# Designing a minibinder against a Bacillales NTF2 family protein

The target is a nuclear transport factor 2 (NTF2) family protein from Bacillales.

Target sequence: MNQITSETIKTADTWVEFSNQKNLERLSAVTAEKLALEGPKGTGVINHQELGEWMKRANLKLTTIKRYARGQFIVLEQTGTWLNDDDSVKGTGIVFTVFKIADGKVTFLARYDHDKDKAFEVSGLSDEDRIKSEPL

Starting binder: MSLFYADIEFLSFEEVEAIFEELAAYLKGKPGAKEELAELERAKEEIARLLRRLERAGKRGSEEYRNVLEVLRYVLEAVVEIYEEYGP

Predicted complex (target, then binder):
């Protein structure tokens, strides 16, 4: 596995950890000043303030169960849990998160509910890019 | 081998947990699987906690419960895939 792919995985995992911690300062440090965000309404650009507003409202926890990565792109296959303000369960599901990483920072983010094929289309990755647990 | 994988979509919470624990115990003896297994164990514990919370709330028969259990079954399928890669 080359150095660029290794750095991509590390940055993506760090981003998810900081997002789960709701730590905007640390999350911003690993996010580009202008983050390209693809969603159901199309592609937009958000800054760190907008990212922080989303983080405070979403109350989402993501746990990664598989990674697919090559070069600057990574797809994370994750379980997601959405909680209400009183910590009751709002929902759960399988999410595929796509990141593009440059210079230790997330520059692109997309999430797809149970849609692996779309995540692979956006990232250019496939099942052959799956990262297995092995020492390097 | 195939005995553990039949009809995952129909397994109860207790059956999913039992199979997960059996496969995880096997995989802990395989050096190449440890990081993936640890992540799957974290996912399983999070989802199982939600199921137990729903049970305590009397929602075992609810659509919420069925949906959460489907996610747990998905996690079990991921463990089975690892087992097939590192197994016999």
């Amino acid at each position: 596995m080359n150095q660029i792919t290794s750095e991509t995985i590390k940055t993506a995992d760090t981003w998810v950890e900081f997002s789960n911690q709701k730590n905007l300062e640390r999350l911003s440090a690993v996010t580009a000043e202008k983050l390209a965000l693809e969603g159901p309404k199309g592609t937009g650009v958000i800054n760190h303030q907008e990212l922080g507003e989303w983080m405070k409202r979403a109350n989402l926890k993501l746990t990664t169960i598989k990674r697919y990565a090559r070069g600057q792109f990574i797809v994370l296959e994750q379980t997601g849990t959405w909680l209400n303000d009183d910590d009751s369960v709002k929902g759960t599901g399988i999410v595929f998160t796509v990141f593009k990483i440059a210079d230790g920072k997330v520059t692109f983010l997309a999430r797809y509910d149970h849609d692996k094929d779309k995540a692979f289309e956006v990232s250019g990755l496939s099942d052959e890019d799956r990262i297995k647990s092995e020492p390097l | 081998m195939s005995l553990f994988y039949a009809d995952i979509e129909f397994l109860s919470f207790e059956e999913v947990e039992a199979i997960f624990e059996e496969l995880a115990a096997y995989l802990k003896g395989k050096p190449g699987a440890k990081e993936e297994l640890a992540e799957l164990e974290r996912a399983k514990e999070e989802i199982a906690r939600l199921l137990r919370r729903l049970e305590r709330a009397g929602k075992r028969g609810s659509e919420e419960y069925r949906n959460v259990l489907e996610v747990l079954r998905y996690v079990l399928e991921a463990v089975v895939e690892i087992y097939e890669e590192y197994g016999p």

The structures and effects described here all come from computation on the modelled interface, and none has been tested by experiment.

## Helix 3 against the target's sheet

Against the target, the substitutions Gly32 to His, Val71 to His and Tyr74 to Thr together make for a worse binder, by prediction, so the starting design remains the working design. In that design, the binder's Tyr74 sits on helix 3, packs against the target's Ile65, Glu77 and Ile94, and hydrogen-bonds to Glu77. Val71, also on helix 3, packs against the target's Thr79, Thr92 and Gly93, while Gly32 on helix 2 only grazes Ser133. The model finds no reliable placement for the three new side chains. Threonine is probably too small to fill tyrosine's place, but this candidate cannot separate the three effects.

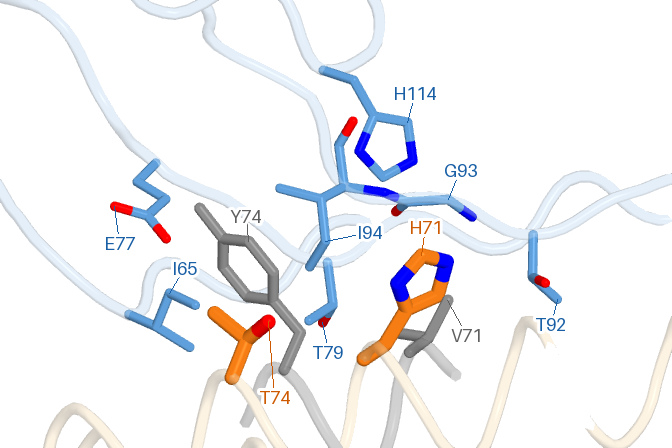
Close-up of Val71 to His and Tyr74 to Thr, with the old side chains in gray, the new ones in orange and target residues including Ile65, Glu77, Thr92 and Ile94 in blue. These views use one predicted model apiece and draw its polar contacts as dashes; the text goes by what most predictions agree on, which may be fewer bonds.

Tyr74 to Thr, now alone, was evaluated for its effect on binding to the target, and the computed call is unfavorable. The working design keeps its tyrosine. This single substitution is enough to weaken the prediction without any change at Gly32 or Val71. Threonine keeps a hydroxyl group but loses the aromatic ring, which suggests that the ring's contact with the target's Ile65 and Ile94 matters. The new residue has no dependable pose, so its own contacts cannot be read.

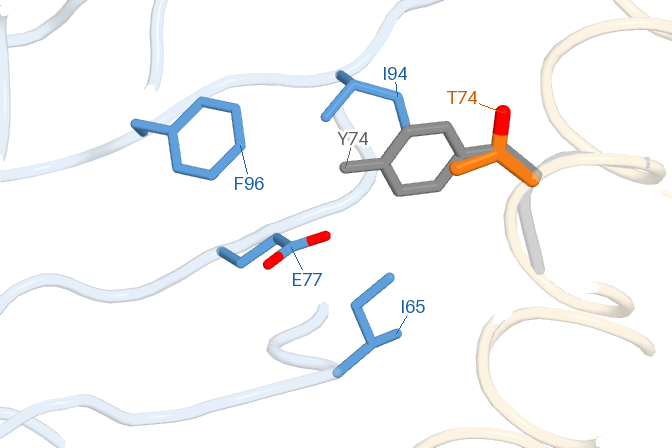
Close-up of Tyr74 to Thr, laid onto the earlier design's pose, with the target's Ile65, Glu77, Ile94 and Phe96.

Change: Ala43 to Asn, Val71 to His and Ala78 to Asp. Predicted effect on the binder's hold on the target: looser. The working design is unchanged. Its Ala43, on helix 2, packs against the target's Thr63; Val71 covers Thr79, Thr92 and Gly93; and Ala78, on helix 3, lightly touches Lys66. None of the replacements is placed with confidence. Histidine is more polar than valine and may suit this snug patch less well. An aspartate near the target's Lys66 looks reasonable on charge alone, so the contacts do not say which substitution does the harm.

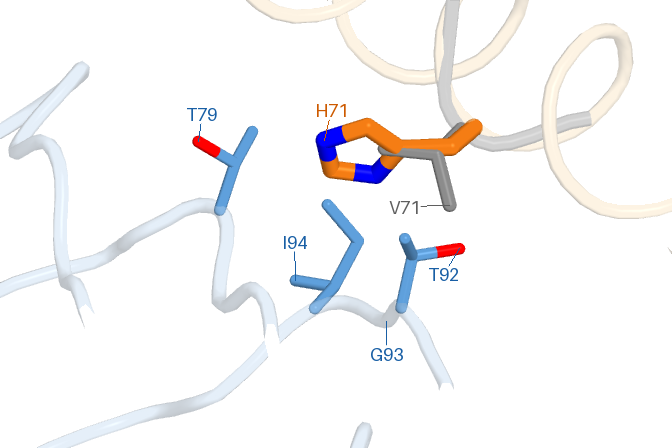
Close-up of Val71 to His, laid onto the earlier design's pose, with the target's Thr79, Thr92, Gly93 and Ile94.

## Helix 2 along the strand from Thr63 to Arg67

Against the target, Glu39 to Arg, Ala43 to Gly and Val75 to Ala are predicted to make for a worse binder, and the working design stands. Before the change, the binder's Glu39 forms a salt bridge with the target's Arg67, Ala43 packs on Thr63, and Val75 makes slight contact with Thr79. Arginine at position 39 would set positive charge beside positive charge, a likely source of repulsion. The other two substitutions trim side chains that are already small. With all three made together and no trustworthy pose, the share of each stays open.

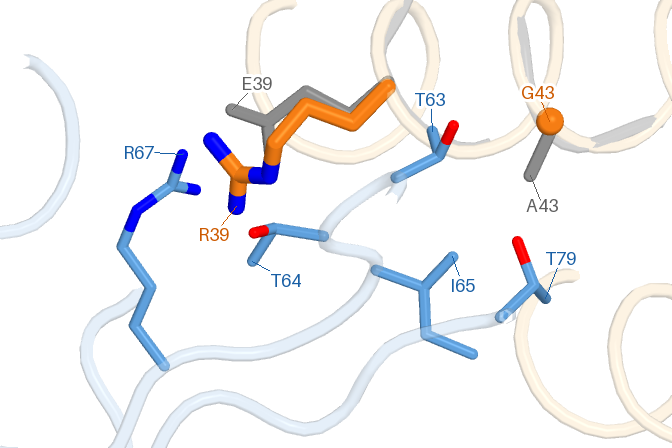
Close-up of Glu39 to Arg and Ala43 to Gly, laid onto the earlier design's pose, with target residues including Thr63, Ile65 and Arg67.

The set Glu35 to Asp, Leu40 to Val and Ala43 to Leu was evaluated for its effect on binding to the target, and the modelled call is unfavorable. Nothing is carried forward. In the working design, the binder's Leu40 packs on the target's Ile65, Ala43 packs on Thr63, and Glu35 sits at the edge of Ser133. All three substitutions keep the general character of the original residue, changing mainly its size. That hints at a close fit along this strand, but the model offers no secure pose, and the contacts do not explain the result.

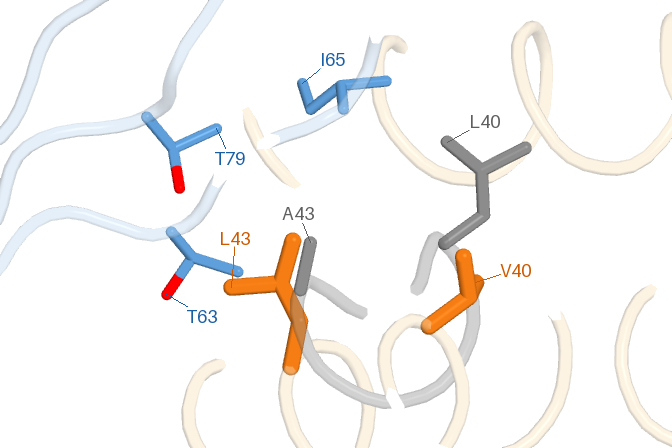
Close-up of Leu40 to Val and Ala43 to Leu, with the target's Thr63, Ile65 and Thr79.

## Helix 3 near Lys66 and Arg130

Change: Ala78 to Trp. Predicted effect on the binder's hold on the target: looser. The alanine therefore stays in the working design, where it just reaches the target's Lys66 from helix 3. Tryptophan is far larger, and there may be no room for it between the helix and the sheet. The model cannot place the new ring reliably, so this remains an inference from size.

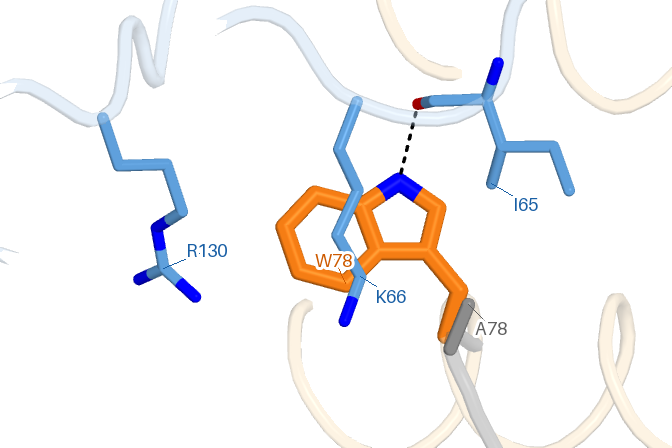
Close-up of Ala78 to Trp, with the target's Ile65, Lys66 and Arg130.

Against the target, Tyr74 to Gln makes for a worse binder in the model, and the working design does not change. The original tyrosine packs on the target's Ile65, Glu77 and Ile94 and hydrogen-bonds to Glu77. Glutamine can also form hydrogen bonds, but it has no aromatic ring. As with threonine, the loss of that broad surface is the likelier problem, though the glutamine's position is uncertain.

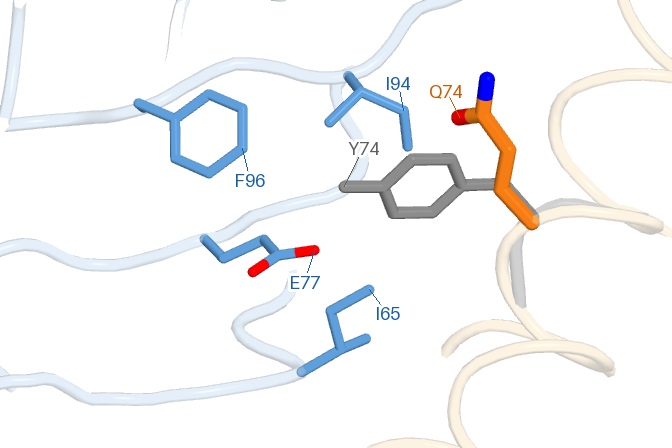
Close-up of Tyr74 to Gln, laid onto the earlier design's pose, with the target's Ile65, Glu77, Ile94 and Phe96.

Arg42 to Gln, Tyr74 to Lys and Glu85 to Phe were evaluated together for their effect on binding to the target, and the predicted call is unfavorable. The working design is kept. There, the binder's Glu85 on helix 3 forms a salt bridge with the target's Arg130, Tyr74 holds its place over Ile65, Glu77 and Ile94, and Arg42 brushes Thr63. Phenylalanine carries no charge, so it cannot replace the salt bridge to Arg130. That loss may contribute, but Tyr74 changes as well, and no side chain is confidently placed.

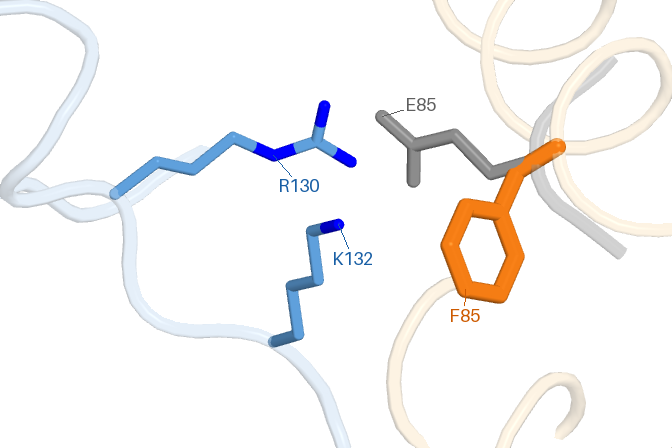
Close-up of Glu85 to Phe, laid onto the earlier design's pose, with the target's Arg130 and Lys132.

## Arg67, Val89 and the sheet between them

Change: Glu39 to Gln, Glu64 to Leu and Asn67 to Gln. Predicted effect on the binder's hold on the target: much tighter. This candidate becomes the working design. Gln39 exchanges the salt bridge with the target's Arg67 for a hydrogen bond to the same residue. At the start of helix 3, Leu64 packs on Val89, which Glu64 hardly met, and Gln67 touches Thr92 as lightly as Asn67 did. Elsewhere, the binder's Glu85 gains a salt bridge with Lys132, while Ala43 loses its packing on Thr63. Leucine against valine is a sensible apolar match, but the gain belongs to the set.

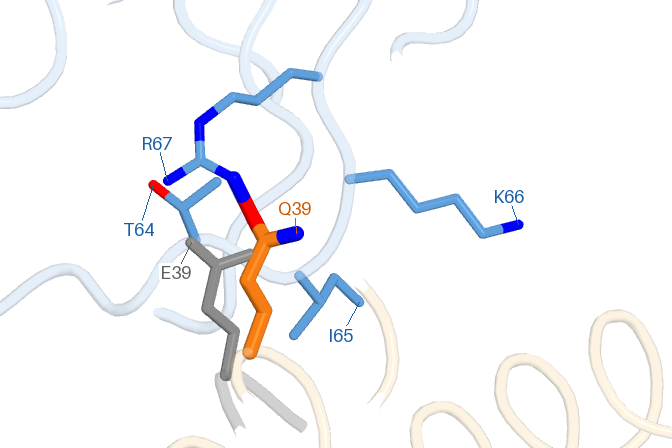
Close-up of Glu39 to Gln, with the target's Thr64, Ile65, Lys66 and Arg67.

Against the target, Leu40 to Phe is predicted to make for a far worse binder, so Leu40 stays in the working design. The leucine packs on the target's Ile65. The phenylalanine is confidently placed, still packs on Ile65, and adds contact with Lys66. Contacts alone therefore do not explain the large drop. The ring may simply be too bulky for this position.

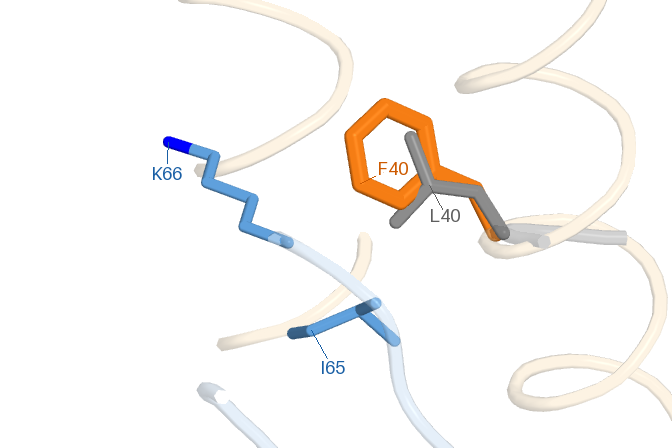
Close-up of Leu40 to Phe, with the target's Ile65 and Lys66.

Tyr74 to Phe was evaluated for its effect on binding to the target, and the computed call is strongly unfavorable. The working design retains Tyr74. This substitution keeps the aromatic ring and removes only the hydroxyl group, and with it the means to hydrogen-bond to the target's Glu77. The inference is that the ring is not sufficient by itself and that the polar contact matters too. The phenylalanine's exact pose remains unclear.

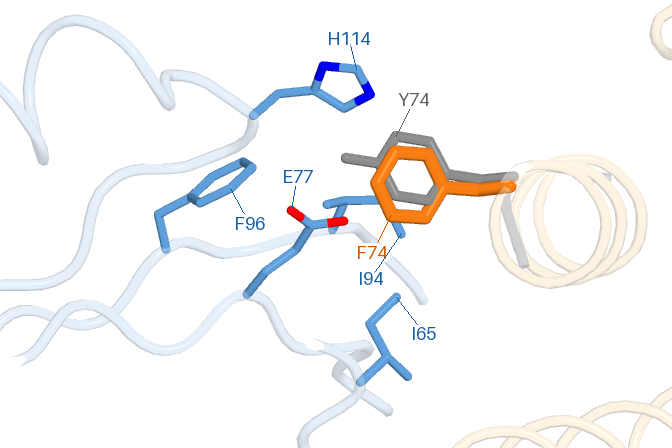
Close-up of Tyr74 to Phe, with target residues including Ile65, Glu77, Ile94 and His114.

Change: Ala43 to Leu, this time alone. Predicted effect on the binder's hold on the target: looser. Alanine remains in the working design, where it lies lightly against the target's Thr63, Ile65 and Thr79. Leu43 does pack on Thr63. The binder's Gln67 also gains a side-chain hydrogen bond to the backbone of Thr92, and Val71 packs on Ile94. In exchange, Leu40 loses its packing on Ile65, Glu35 on Glu134 and Glu36 on Lys132. The extra bulk may gain local contact at its neighbors' expense.

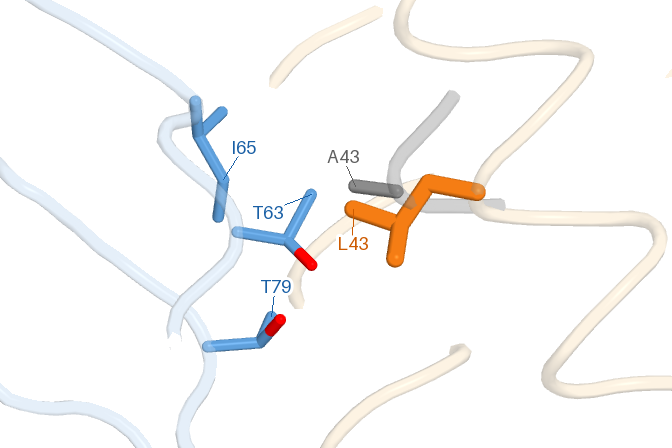
Close-up of Ala43 to Leu, with the target's Thr63, Ile65 and Thr79.

Against the target, Ala43 to Ile, Ile82 to Pro and Tyr86 to Arg together make for a far worse binder, by prediction. The working design is left alone. Its Ile82 and Tyr86, both on helix 3, make only marginal contact with the target's Arg130 and Lys132 respectively, and Ala43 rests lightly on the strands. Proline tends to disrupt a helix, which could disturb much more than its own small contact. The three effects cannot be separated, and none of the new residues has a firm pose.

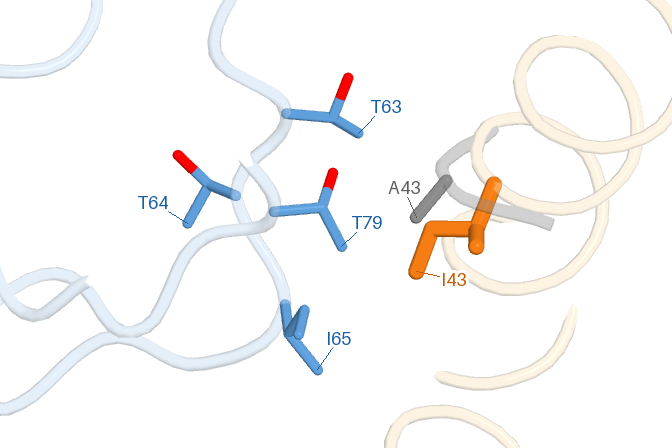
Close-up of Ala43 to Ile, with the target's Thr63, Thr64, Ile65 and Thr79.

## The loop from Arg130 to Glu134

Gly32 to Glu was evaluated for its effect on binding to the target, and the modelled call is favorable. Glu32 enters the working design. The glycine, on helix 2, barely meets the target's Lys132. After the change, the backbones of both Glu32 and Glu35 hydrogen-bond to Ser133, while Glu35 gives up its packing on Glu134 and Glu36 its packing on Lys132. The new bonds come from the backbone, not the glutamate side chain. Negative charge near the target's positive loop may also help.

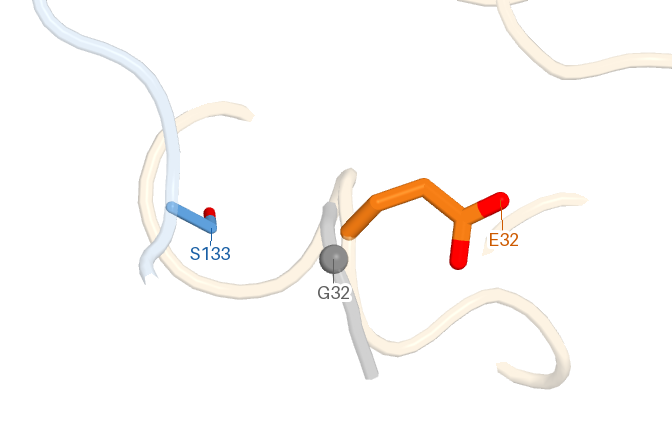
Close-up of Gly32 to Glu, with the target's Ser133.

Change: Glu36 to Ser. Predicted effect on the binder's hold on the target: looser. The working design keeps Glu36, whose side chain forms a salt bridge with the target's Arg130. Ser36 only skims Arg130 and Lys132, and Glu35 loses its backbone hydrogen bond to Ser133. Serine is short and uncharged, so the missing salt bridge is the likeliest reason.

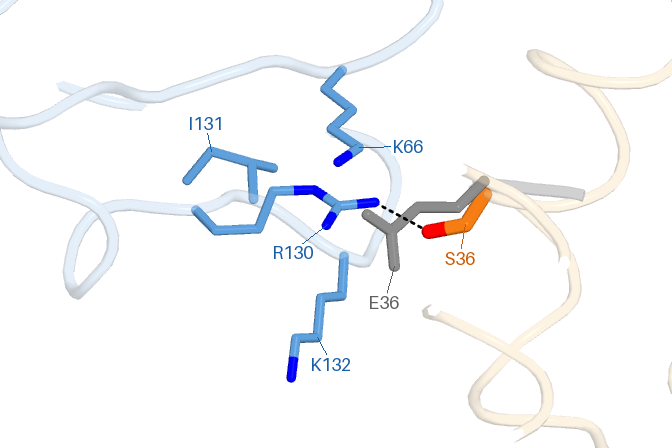
Close-up of Glu36 to Ser, with the target's Lys66, Arg130, Ile131 and Lys132.

## The middle of helix 2

Against the target, Ile47 to Gln is predicted to make for a better binder, and it is carried into the working design. Ile47 only skirts the target's Thr81, whereas Gln47 hydrogen-bonds to Thr92. The binder's Glu36 now packs on Lys132 and Leu64 on Gly91, although Glu32 and Glu35 lose their backbone hydrogen bonds to Ser133. A polar side chain probably suits this threonine-lined spot better than an apolar one.

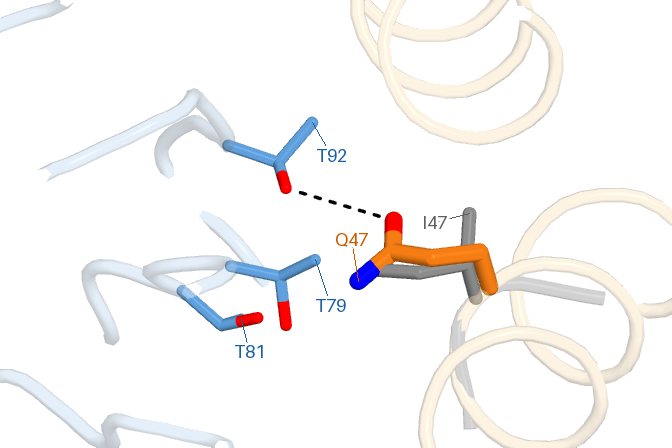
Close-up of Ile47 to Gln, with the target's Thr79, Thr81 and Thr92.

Gln39 to Leu, Leu40 to Ile and Arg42 to Lys were evaluated together for their effect on binding to the target, and the predicted call is favorable. All three join the working design. Leu39 gives up the hydrogen bond to the target's Arg67 but packs on both Ile65 and Arg67. Ile40 keeps the packing on Ile65, and Lys42 packs on Thr63, where Arg42 had no steady contact. The backbones of Glu32, Glu35 and Glu36 hydrogen-bond to Ser133. Added apolar contact at Ile65 may help, but no single substitution can claim the gain.

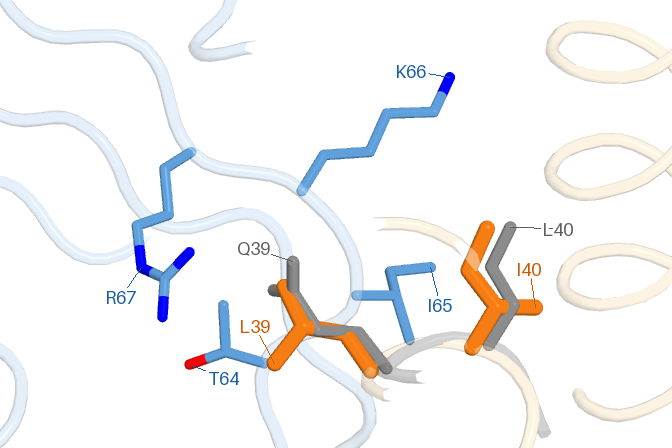
Close-up of Gln39 to Leu and Leu40 to Ile, with the target's Thr64, Ile65, Lys66 and Arg67.

## The finished interface

This last candidate is the best design overall, and it is predicted to bind far better than the starting one.

Final binder: MSLFYADIEFLSFEEVEAIFEELAAYLKGKPEAKEELALIEKAKEEQARLLRRLERAGKRGSELYRQVLEVLRYVLEAVVEIYEEYGP

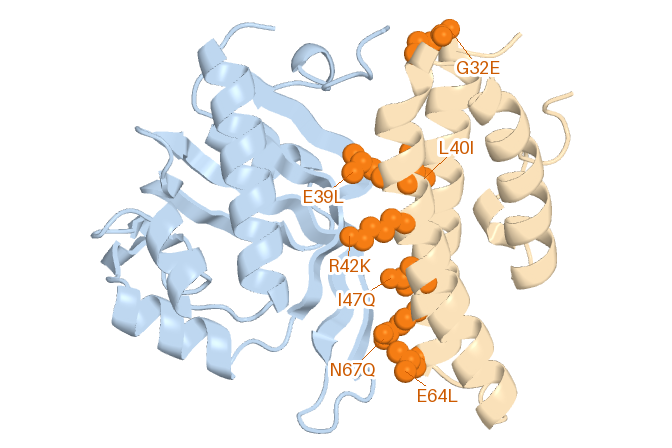
The whole final complex, with the target in pale blue, the binder in pale orange and the side chains that differ from the start shown as orange spheres.

## What this target wants from a binder

The predictions favor a tyrosine at position 74 above all. Threonine, glutamine and phenylalanine each score worse there alone, which fits a need for both the ring over the target's Ile65 and Ile94 and the hydroxyl group near Glu77.

Along the target's Thr63 to Arg67 strand, size matters. Position 43 favors alanine: leucine alone is worse, and glycine, asparagine and isoleucine appear only in losing sets. Position 40 favors a leucine or isoleucine against Ile65, while phenylalanine is far worse. Position 39 accepts glutamine or leucine within winning sets; arginine, facing Arg67, appears in a losing one.

Around the target's Arg130 and Lys132, negative charge is favored. Glu36 has the clearest support, since serine alone is worse. Glu85 probably matters too, though it was replaced only alongside other residues. Glu32 helps on its own, next to the backbone contacts with Ser133.

Near the target's Thr92, a glutamine at position 47 helps by itself. Leu64 against Val89 and Val71 against Thr79, Thr92 and Gly93 look well matched, but neither was isolated. Finally, the predictions advise against tryptophan at position 78 and give reason for caution about proline within helix 3.